Client: A tryptophan sits on a helix in the middle of this site, with valines and charged residues nearby. The target is a Streptomyces nucleoside deaminase: MAARTKGAPDPAWKPDPVVSHWAMRQALDQAAYAARTGQLPFGACVIRGVELIGTGHNTVLTDQDVSGHAEINALRAACAKTDEIDLHGCVLYTSCEPCPMCLTACYWARVSGIVYAAKAADATQAGFRQLPNAPAHLSILATAGTRLAGGLMRDEGCRILTNWSATANWSGHQGAYQNDALRQRDSRTAE

The starting design is a 90-residue minibinder: QLSPERRAALRQFKPIFSKIAENRPGMSPEELARQARNNRYAASDLFKEMAKRRRAAAGDDSDDDVDDDDPEYQEFMAAFREIEREILSQ

How do they meet?

Consultant: Every structure and outcome here is computed from modelled interfaces, not measured. The binder surrounds that tryptophan, Trp22, with Ile16 from its first helix and Asn39 and Ala42 from its second. The first helix also covers target Val18 and Val50, while the second runs past His21, Arg25, Gln26 and Asp29. Each variant is built from and compared with the incumbent, the best design so far.

Client: Does changing binder Ile16 to Glu and Gln35 to Arg leave binding intact?

Consultant: No, predicted binding is severely impaired, and the starting design stays. Ile16 lies against target Trp22 and Val50, and Gln35 hydrogen-bonds to target Gln26. The variant cannot be placed reliably. Burying a carboxylate against nonpolar residues is a plausible cause, though Arg35 may contribute.

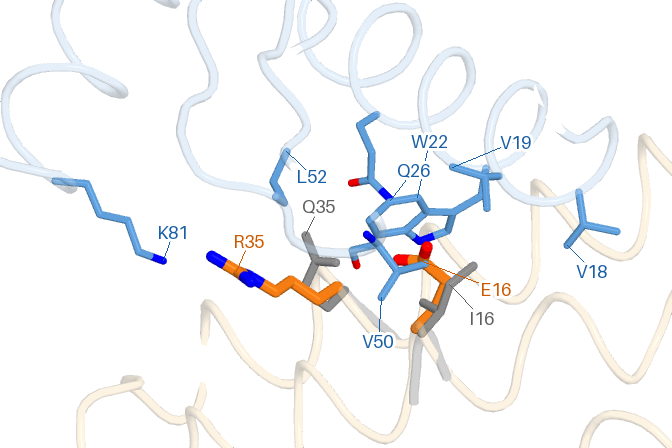
Ile16 to Glu and Gln35 to Arg, overlaid on the earlier pose, with old side chains gray, new ones orange, and target residues including Trp22, Gln26 and Val50 blue. Only one of the repeated predictions is pictured each time, with dashes for its possible hydrogen bonds; some don't hold up in repeat predictions, and the text doesn't count them.

Client: Do Gln35 to Trp, Ala42 to Asp and Leu46 to Phe reduce the binder's hold?

Consultant: Yes, the predicted hold is greatly reduced. In the incumbent, these second-helix residues meet target Gln26, Trp22, and Val18 with His21, respectively. No dependable arrangement emerges for the variant, so I can only infer that charge beside the tryptophan, or the added bulk, fits poorly.

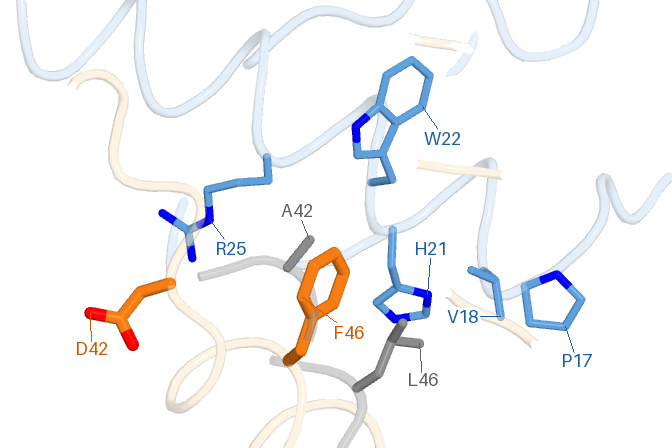
Leu46 to Phe and Ala42 to Asp, overlaid on the earlier pose beside target Val18, His21 and Trp22.

Client: Following Tyr41 to Phe and Glu49 to Gln, how does the binder compare with the incumbent?

Consultant: It is predicted to bind worse. Phe41 rests against target Arg25 as the tyrosine does, and Gln49 hydrogen-bonds to target His21, which the glutamate only grazes. These contacts don't explain the decline.

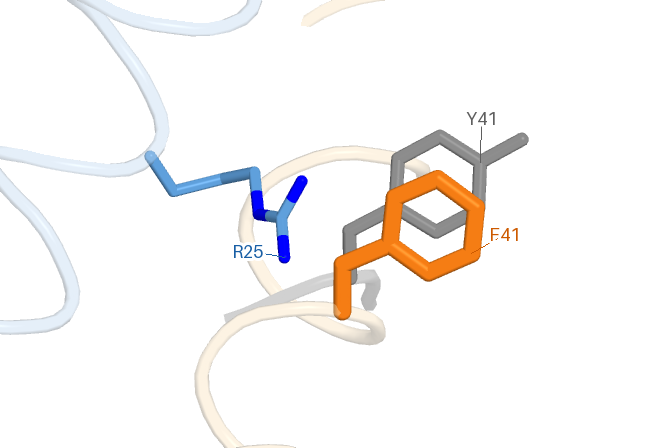
Tyr41 to Phe beside target Arg25.

Client: Would I regret ordering Tyr41 to Glu with Glu49 to Phe?

Consultant: No, predicted binding improves, and this becomes the incumbent. Glu41 still lies along target Arg25 and adds a salt bridge to it, while Phe49 settles against target His21. Elsewhere, binder Phe13 reaches Trp22 and Leu46 reaches Pro17, though Pro15 and Asn38 lose some packing. Both charge pairing and aromatic packing could help, but their shares can't be separated.

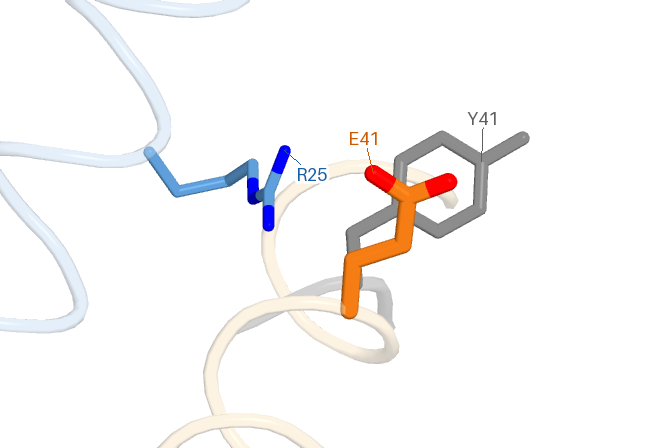
Tyr41 to Glu beside target Arg25.

Client: Is the variant with Ile16 to Ala, Gln35 to Lys and Phe49 to Glu worse at binding?

Consultant: Yes, it is predicted to be far worse, with no trustworthy placement. It removes the side chains contacting target Trp22, Val50, Gln26 and His21. The starting design accommodates Glu49, so I suspect the shrunken side chain at 16 or the new charge at 35.

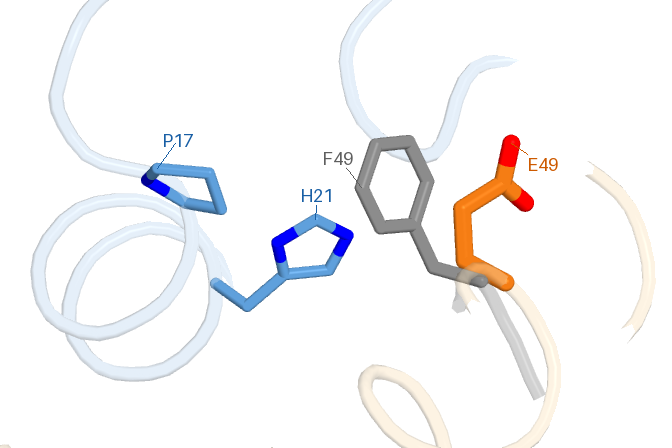
Phe49 to Glu, overlaid on the earlier pose near target Pro17 and His21.

Client: Does binding survive Ala9 to Val, Arg34 to Thr and Ala42 to Ile?

Consultant: No, modelled binding deteriorates sharply, and the variant's position is uncertain. In the incumbent, Ala9 just brushes target Val18, Arg34 forms a salt bridge with Asp29, and Ala42 fits against Trp22 and Arg25. A branched isoleucine may crowd that space, although losing the salt bridge could also matter.

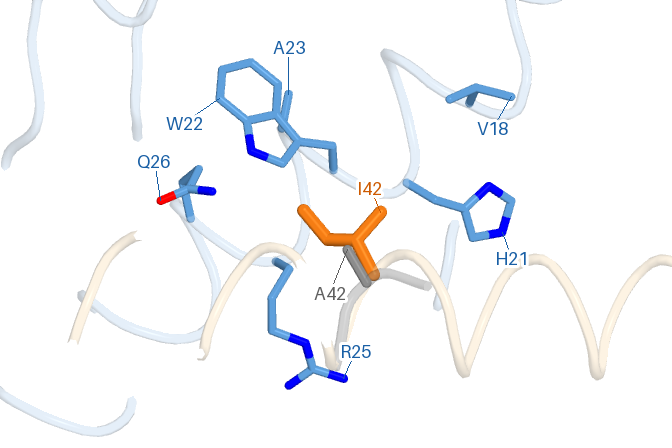
Ala42 to Ile, overlaid on the earlier pose among target His21, Trp22 and Arg25.

Client: Do Gln12 to Met and Asn39 to Thr loosen the hold?

Consultant: No, the expected hold is about the same, so neither is adopted here. Met12 keeps the contact with target Val18 but gives up the hydrogen bond to Asp16. Thr39 preserves the hydrogen bond to target Trp22 and adds packing against it, while binder Phe13 loses touch with that ring. Gains and losses may cancel.

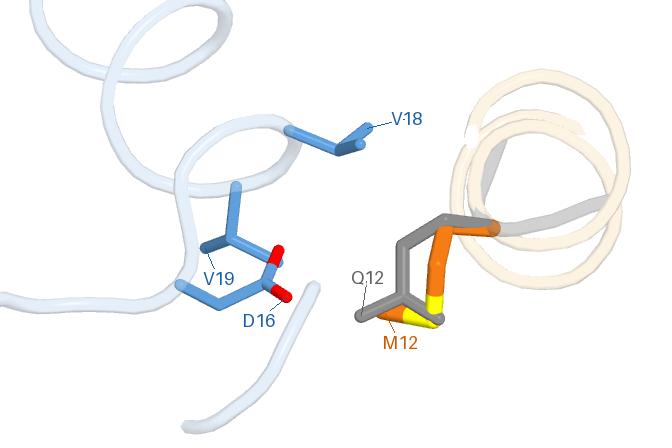
Gln12 to Met near target Asp16, Val18 and Val19.

Client: After Asn39 to Thr, Leu46 to Val and Glu82 to Gln, how does binding compare?

Consultant: It is predicted to be better, and all three carry forward into the new incumbent. Thr39 again adds packing to its hydrogen bond with target Trp22. The smaller Val46 keeps target Val18 and His21 but releases Pro17, which binder Phe49 now reaches. Position 82, on the third helix, makes no lasting contact either way. A snugger second helix is plausible, but no substitution is isolated.

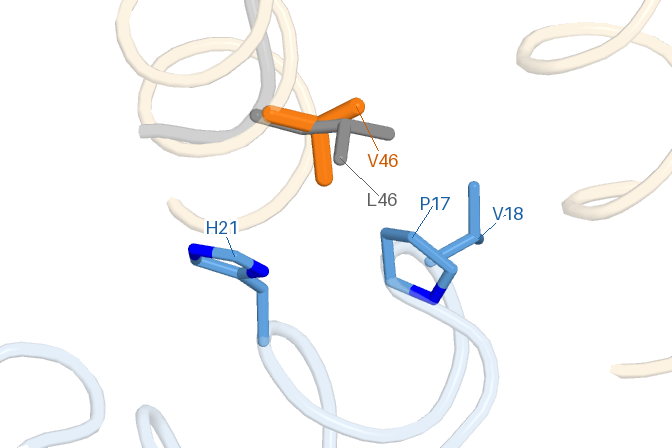
Leu46 to Val beside target Pro17, Val18 and His21.

Client: Is Gln12 to Tyr with Arg37 to Lys and Arg53 to Leu an order I'd regret?

Consultant: Probably; computed binding gets much worse. In the incumbent, Gln12 meets target Asp16 and Val18, Arg37 pairs with Asp29, and Arg53 hardly reaches Pro17. Tyrosine might be too bulky, or lysine a poorer partner for the aspartate, but there is no reliable structure to decide.

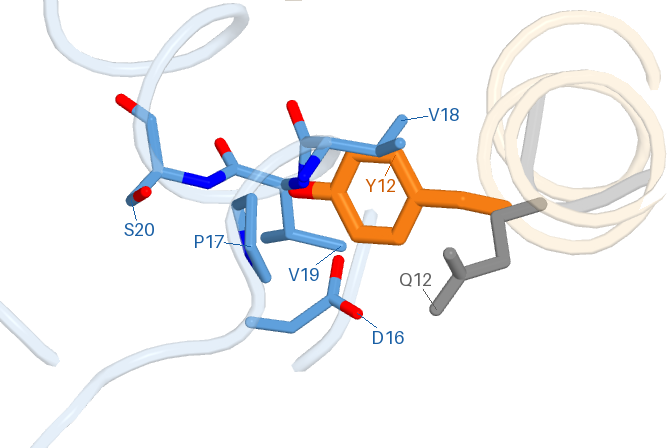
Gln12 to Tyr, overlaid on the earlier pose near target Asp16, Pro17 and Val18.

Client: Is the Gln12 to Met and Asn38 to Leu variant worse than the incumbent?

Consultant: No, it is predicted to be equivalent, and the incumbent stays. Met12 again drops the bond to target Asp16. Leu38 still touches target Gln26 and Asp29, but cannot hydrogen-bond to them as asparagine does, and leaves Arg25. Binder Gln35 picks up a bond to Gln26, which may compensate.

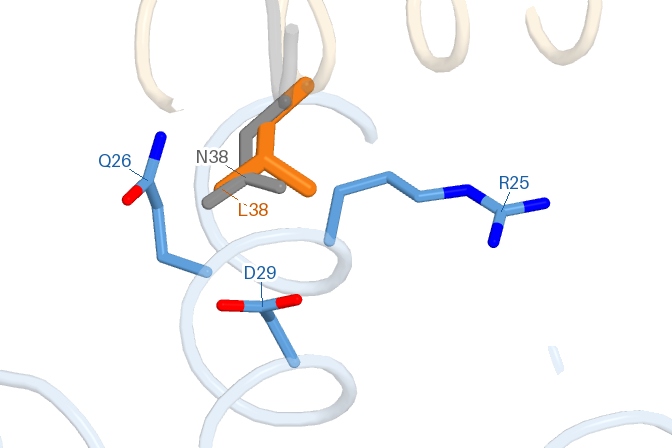
Asn38 to Leu beside target Arg25, Gln26 and Asp29.

Client: Do Pro4 to Ala, Lys19 to Asn and Asn38 to Leu leave binding intact?

Consultant: Yes, it is essentially untouched in the prediction. Position 4 has no stable contact, Asn19 lies against target Val50 and Glu51 as the lysine does, and Leu38 again keeps packing without hydrogen bonds. A positive charge at 19 seems dispensable.

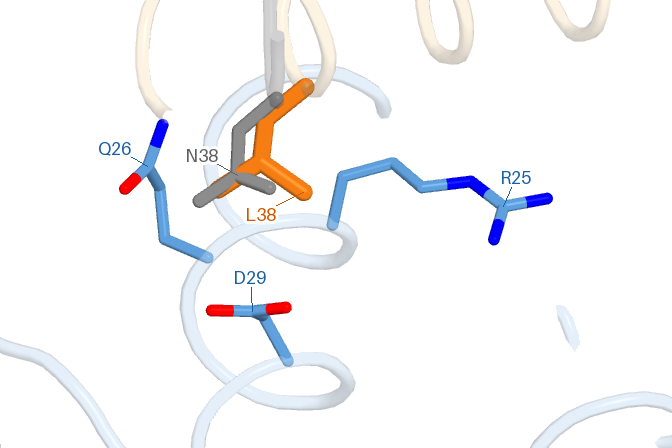
Asn38 to Leu with target Arg25, Gln26 and Asp29.

Client: Do Glu22 to Lys, Asn38 to Leu and Phe80 to Tyr weaken the binder's grip?

Consultant: No, the modelled grip is about the same. Binder positions 22 and 80 form no persistent contacts before or after, and Leu38 behaves as before. Target Glu51 gains a salt bridge from binder Lys19 while losing its hydrogen bond from Asn23, perhaps an even exchange.

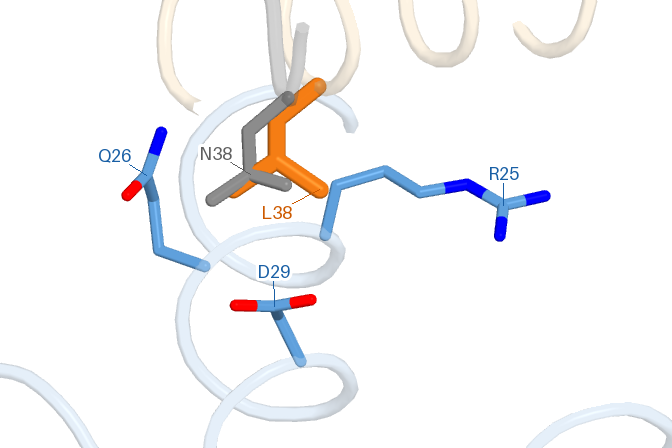
Asn38 to Leu near target Arg25, Gln26 and Asp29.

Client: With Ile16 to His and Ala42 to Phe, how does the binder compare?

Consultant: It is predicted to bind far worse and finds no convincing placement. Both original residues touch target Trp22, and Ile16 also covers Val50. Histidine is more polar than isoleucine and phenylalanine much larger than alanine, so either could spoil the fit around the tryptophan.

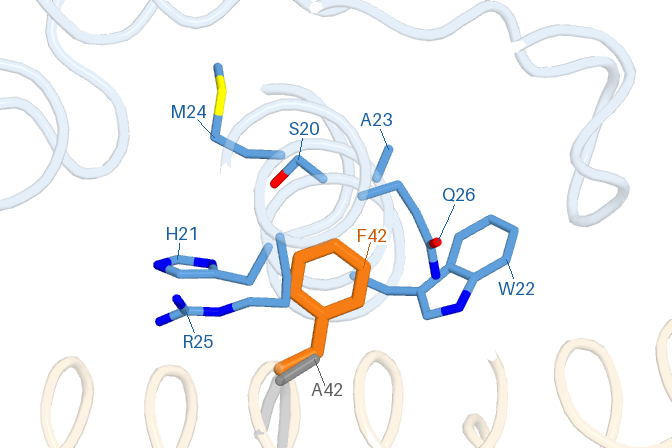
Ala42 to Phe, overlaid on the earlier pose among target His21, Trp22, Arg25 and Gln26.

Client: Would I regret ordering Ala33 to Glu with Asn38 to Leu?

Consultant: Not really; expected binding is about unchanged, and neither is kept. Neither residue at 33 steadily engages the target. Leu38 again forfeits its hydrogen bonds while binder Gln35 bonds to target Gln26, suggesting this polar patch can be satisfied in different ways.

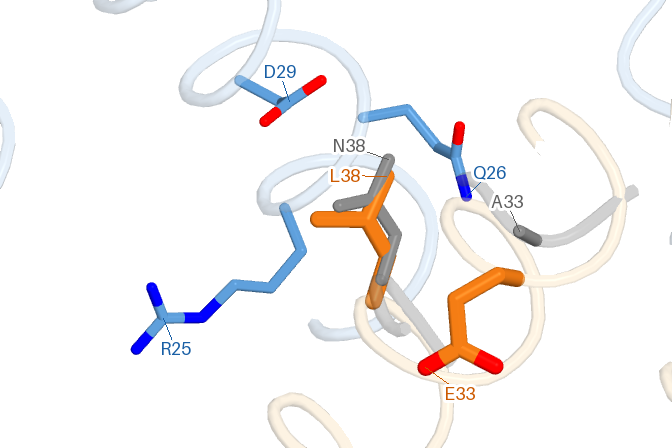
Asn38 to Leu and Ala33 to Glu, with target Arg25, Gln26 and Asp29.

Client: Does the Gln12 to Met and Pro15 to Lys variant bind worse?

Consultant: No, the prediction puts it level with the incumbent. Met12 exchanges the bond to target Asp16 for nonpolar contact with Val19, keeping Val18. Lys15, like the proline, only skims target Val50, so it probably has little influence.

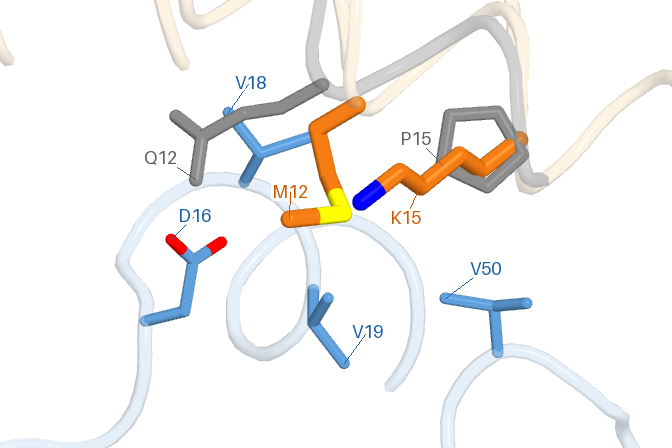
Gln12 to Met and Pro15 to Lys, with target Asp16, Val18, Val19 and Val50.

Client: Is binding preserved with just binder Glu22 to Lys and Asn38 to Leu?

Consultant: Yes, predicted binding hardly moves, and the incumbent remains. Lys22 finds no steady partner, Leu38 rests on target Gln26 and Asp29, and target Glu51 again switches from binder Asn23 to a salt bridge with Lys19. The similar result with Tyr80 present suggests that substitution matters little.

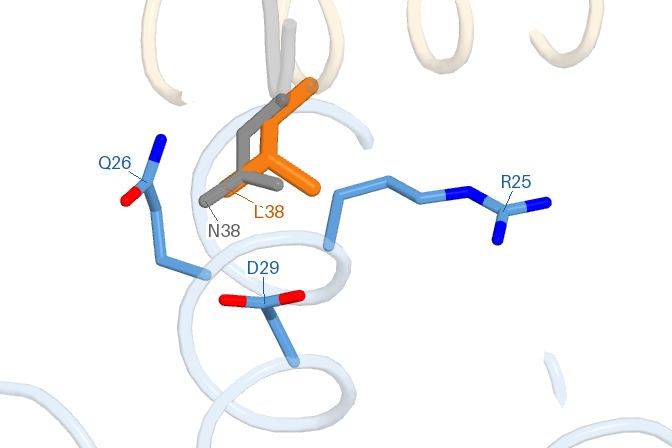
Asn38 to Leu alongside target Arg25, Gln26 and Asp29.

Client: Do Phe13 to Tyr, Arg34 to Leu and Glu41 to Arg reduce the hold?

Consultant: Yes, the computed hold falls steeply. Tyr13 keeps contact with target Val18, but Leu34 loses the salt bridge to Asp29. Arg41 reaches that aspartate instead, yet puts positive charge beside target Arg25, where glutamate supplies an opposite charge. Hydrogen bonds to target Asp16 and Glu51 also vanish. Poorer charge matching is a likely contributor.

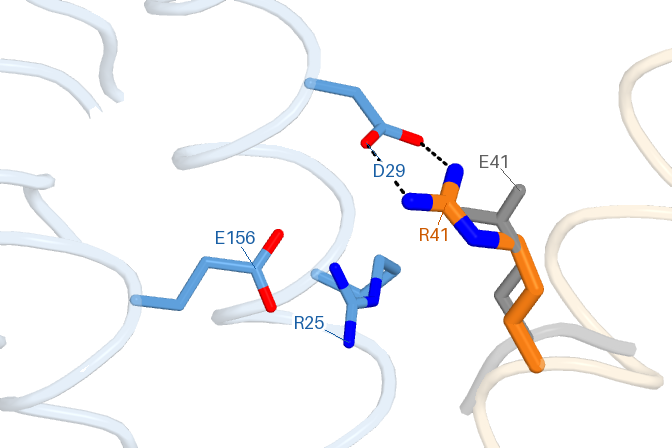
Glu41 to Arg with target Arg25, Asp29 and Glu156.

Client: Following Phe13 to Trp and Phe49 to Arg, where does binding stand?

Consultant: It is predicted to be far below the incumbent's. Trp13 keeps target Val18 and adds Trp22, while Arg49 keeps His21 but loses Pro17. Binder Val46 also leaves Val18, and Gln12 loses its bond to Asp16. The larger ring may displace its neighbours, or arginine may cover this patch poorly.

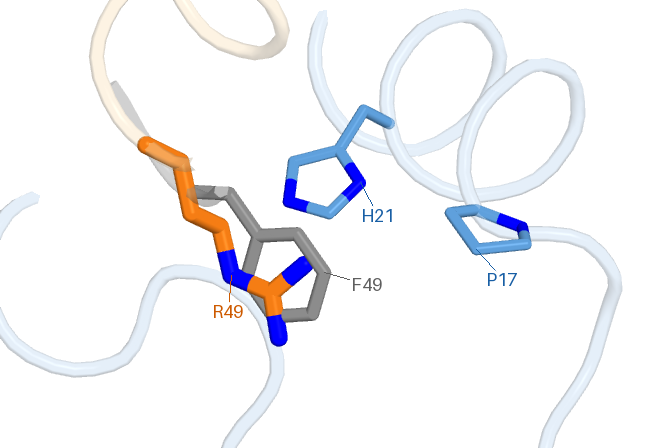
Phe49 to Arg beside target Pro17 and His21.

Client: Which design comes out best overall?

Consultant: The one carrying Asn39 to Thr, Tyr41 to Glu, Leu46 to Val, Glu49 to Phe and Glu82 to Gln. It is predicted to bind better than the start, with a confidently modelled interface. Its sequence is: QLSPERRAALRQFKPIFSKIAENRPGMSPEELARQARNTREAASDVFKFMAKRRRAAAGDDSDDDVDDDDPEYQEFMAAFRQIEREILSQ

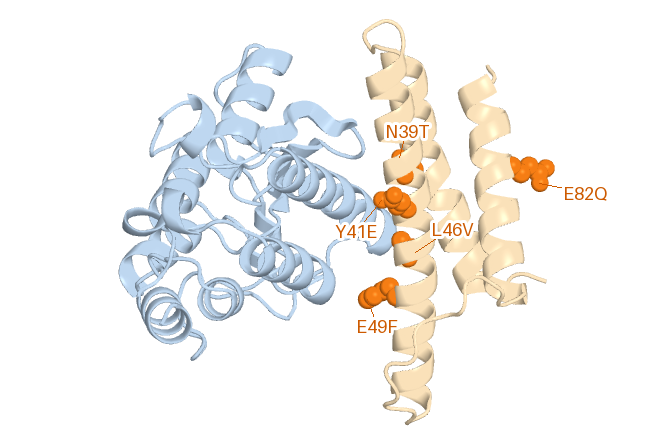
The final complex, with the target pale blue, the binder pale orange, and side chains that differ from the start as orange spheres.

Client: What does this target want from a binder?

Consultant: The predictions favor a close fit around target Trp22: nonpolar Ile16, small Ala42, and a hydrogen-bonding residue such as threonine at 39. Over target Pro17, Val18 and His21, they favor the nonpolar set of Phe13, Val46 and Phe49. They also favor complementary charges, with binder Glu41 and Asp45 facing Arg25, and binder Arg34 and Arg37 facing Asp29.

There is more freedom at binder positions 12, 15, 19 and 38, which accept methionine, lysine, asparagine and leucine, respectively, without predicted gain. The predictions argue against a polar or tiny residue at 16, bulk or charge at 42, and arginine at 41 or 49. Every variant replacing Gln35 also fares badly, though always alongside a change at 16 or 42. Since these substitutions all come in combinations, each warning is an inference.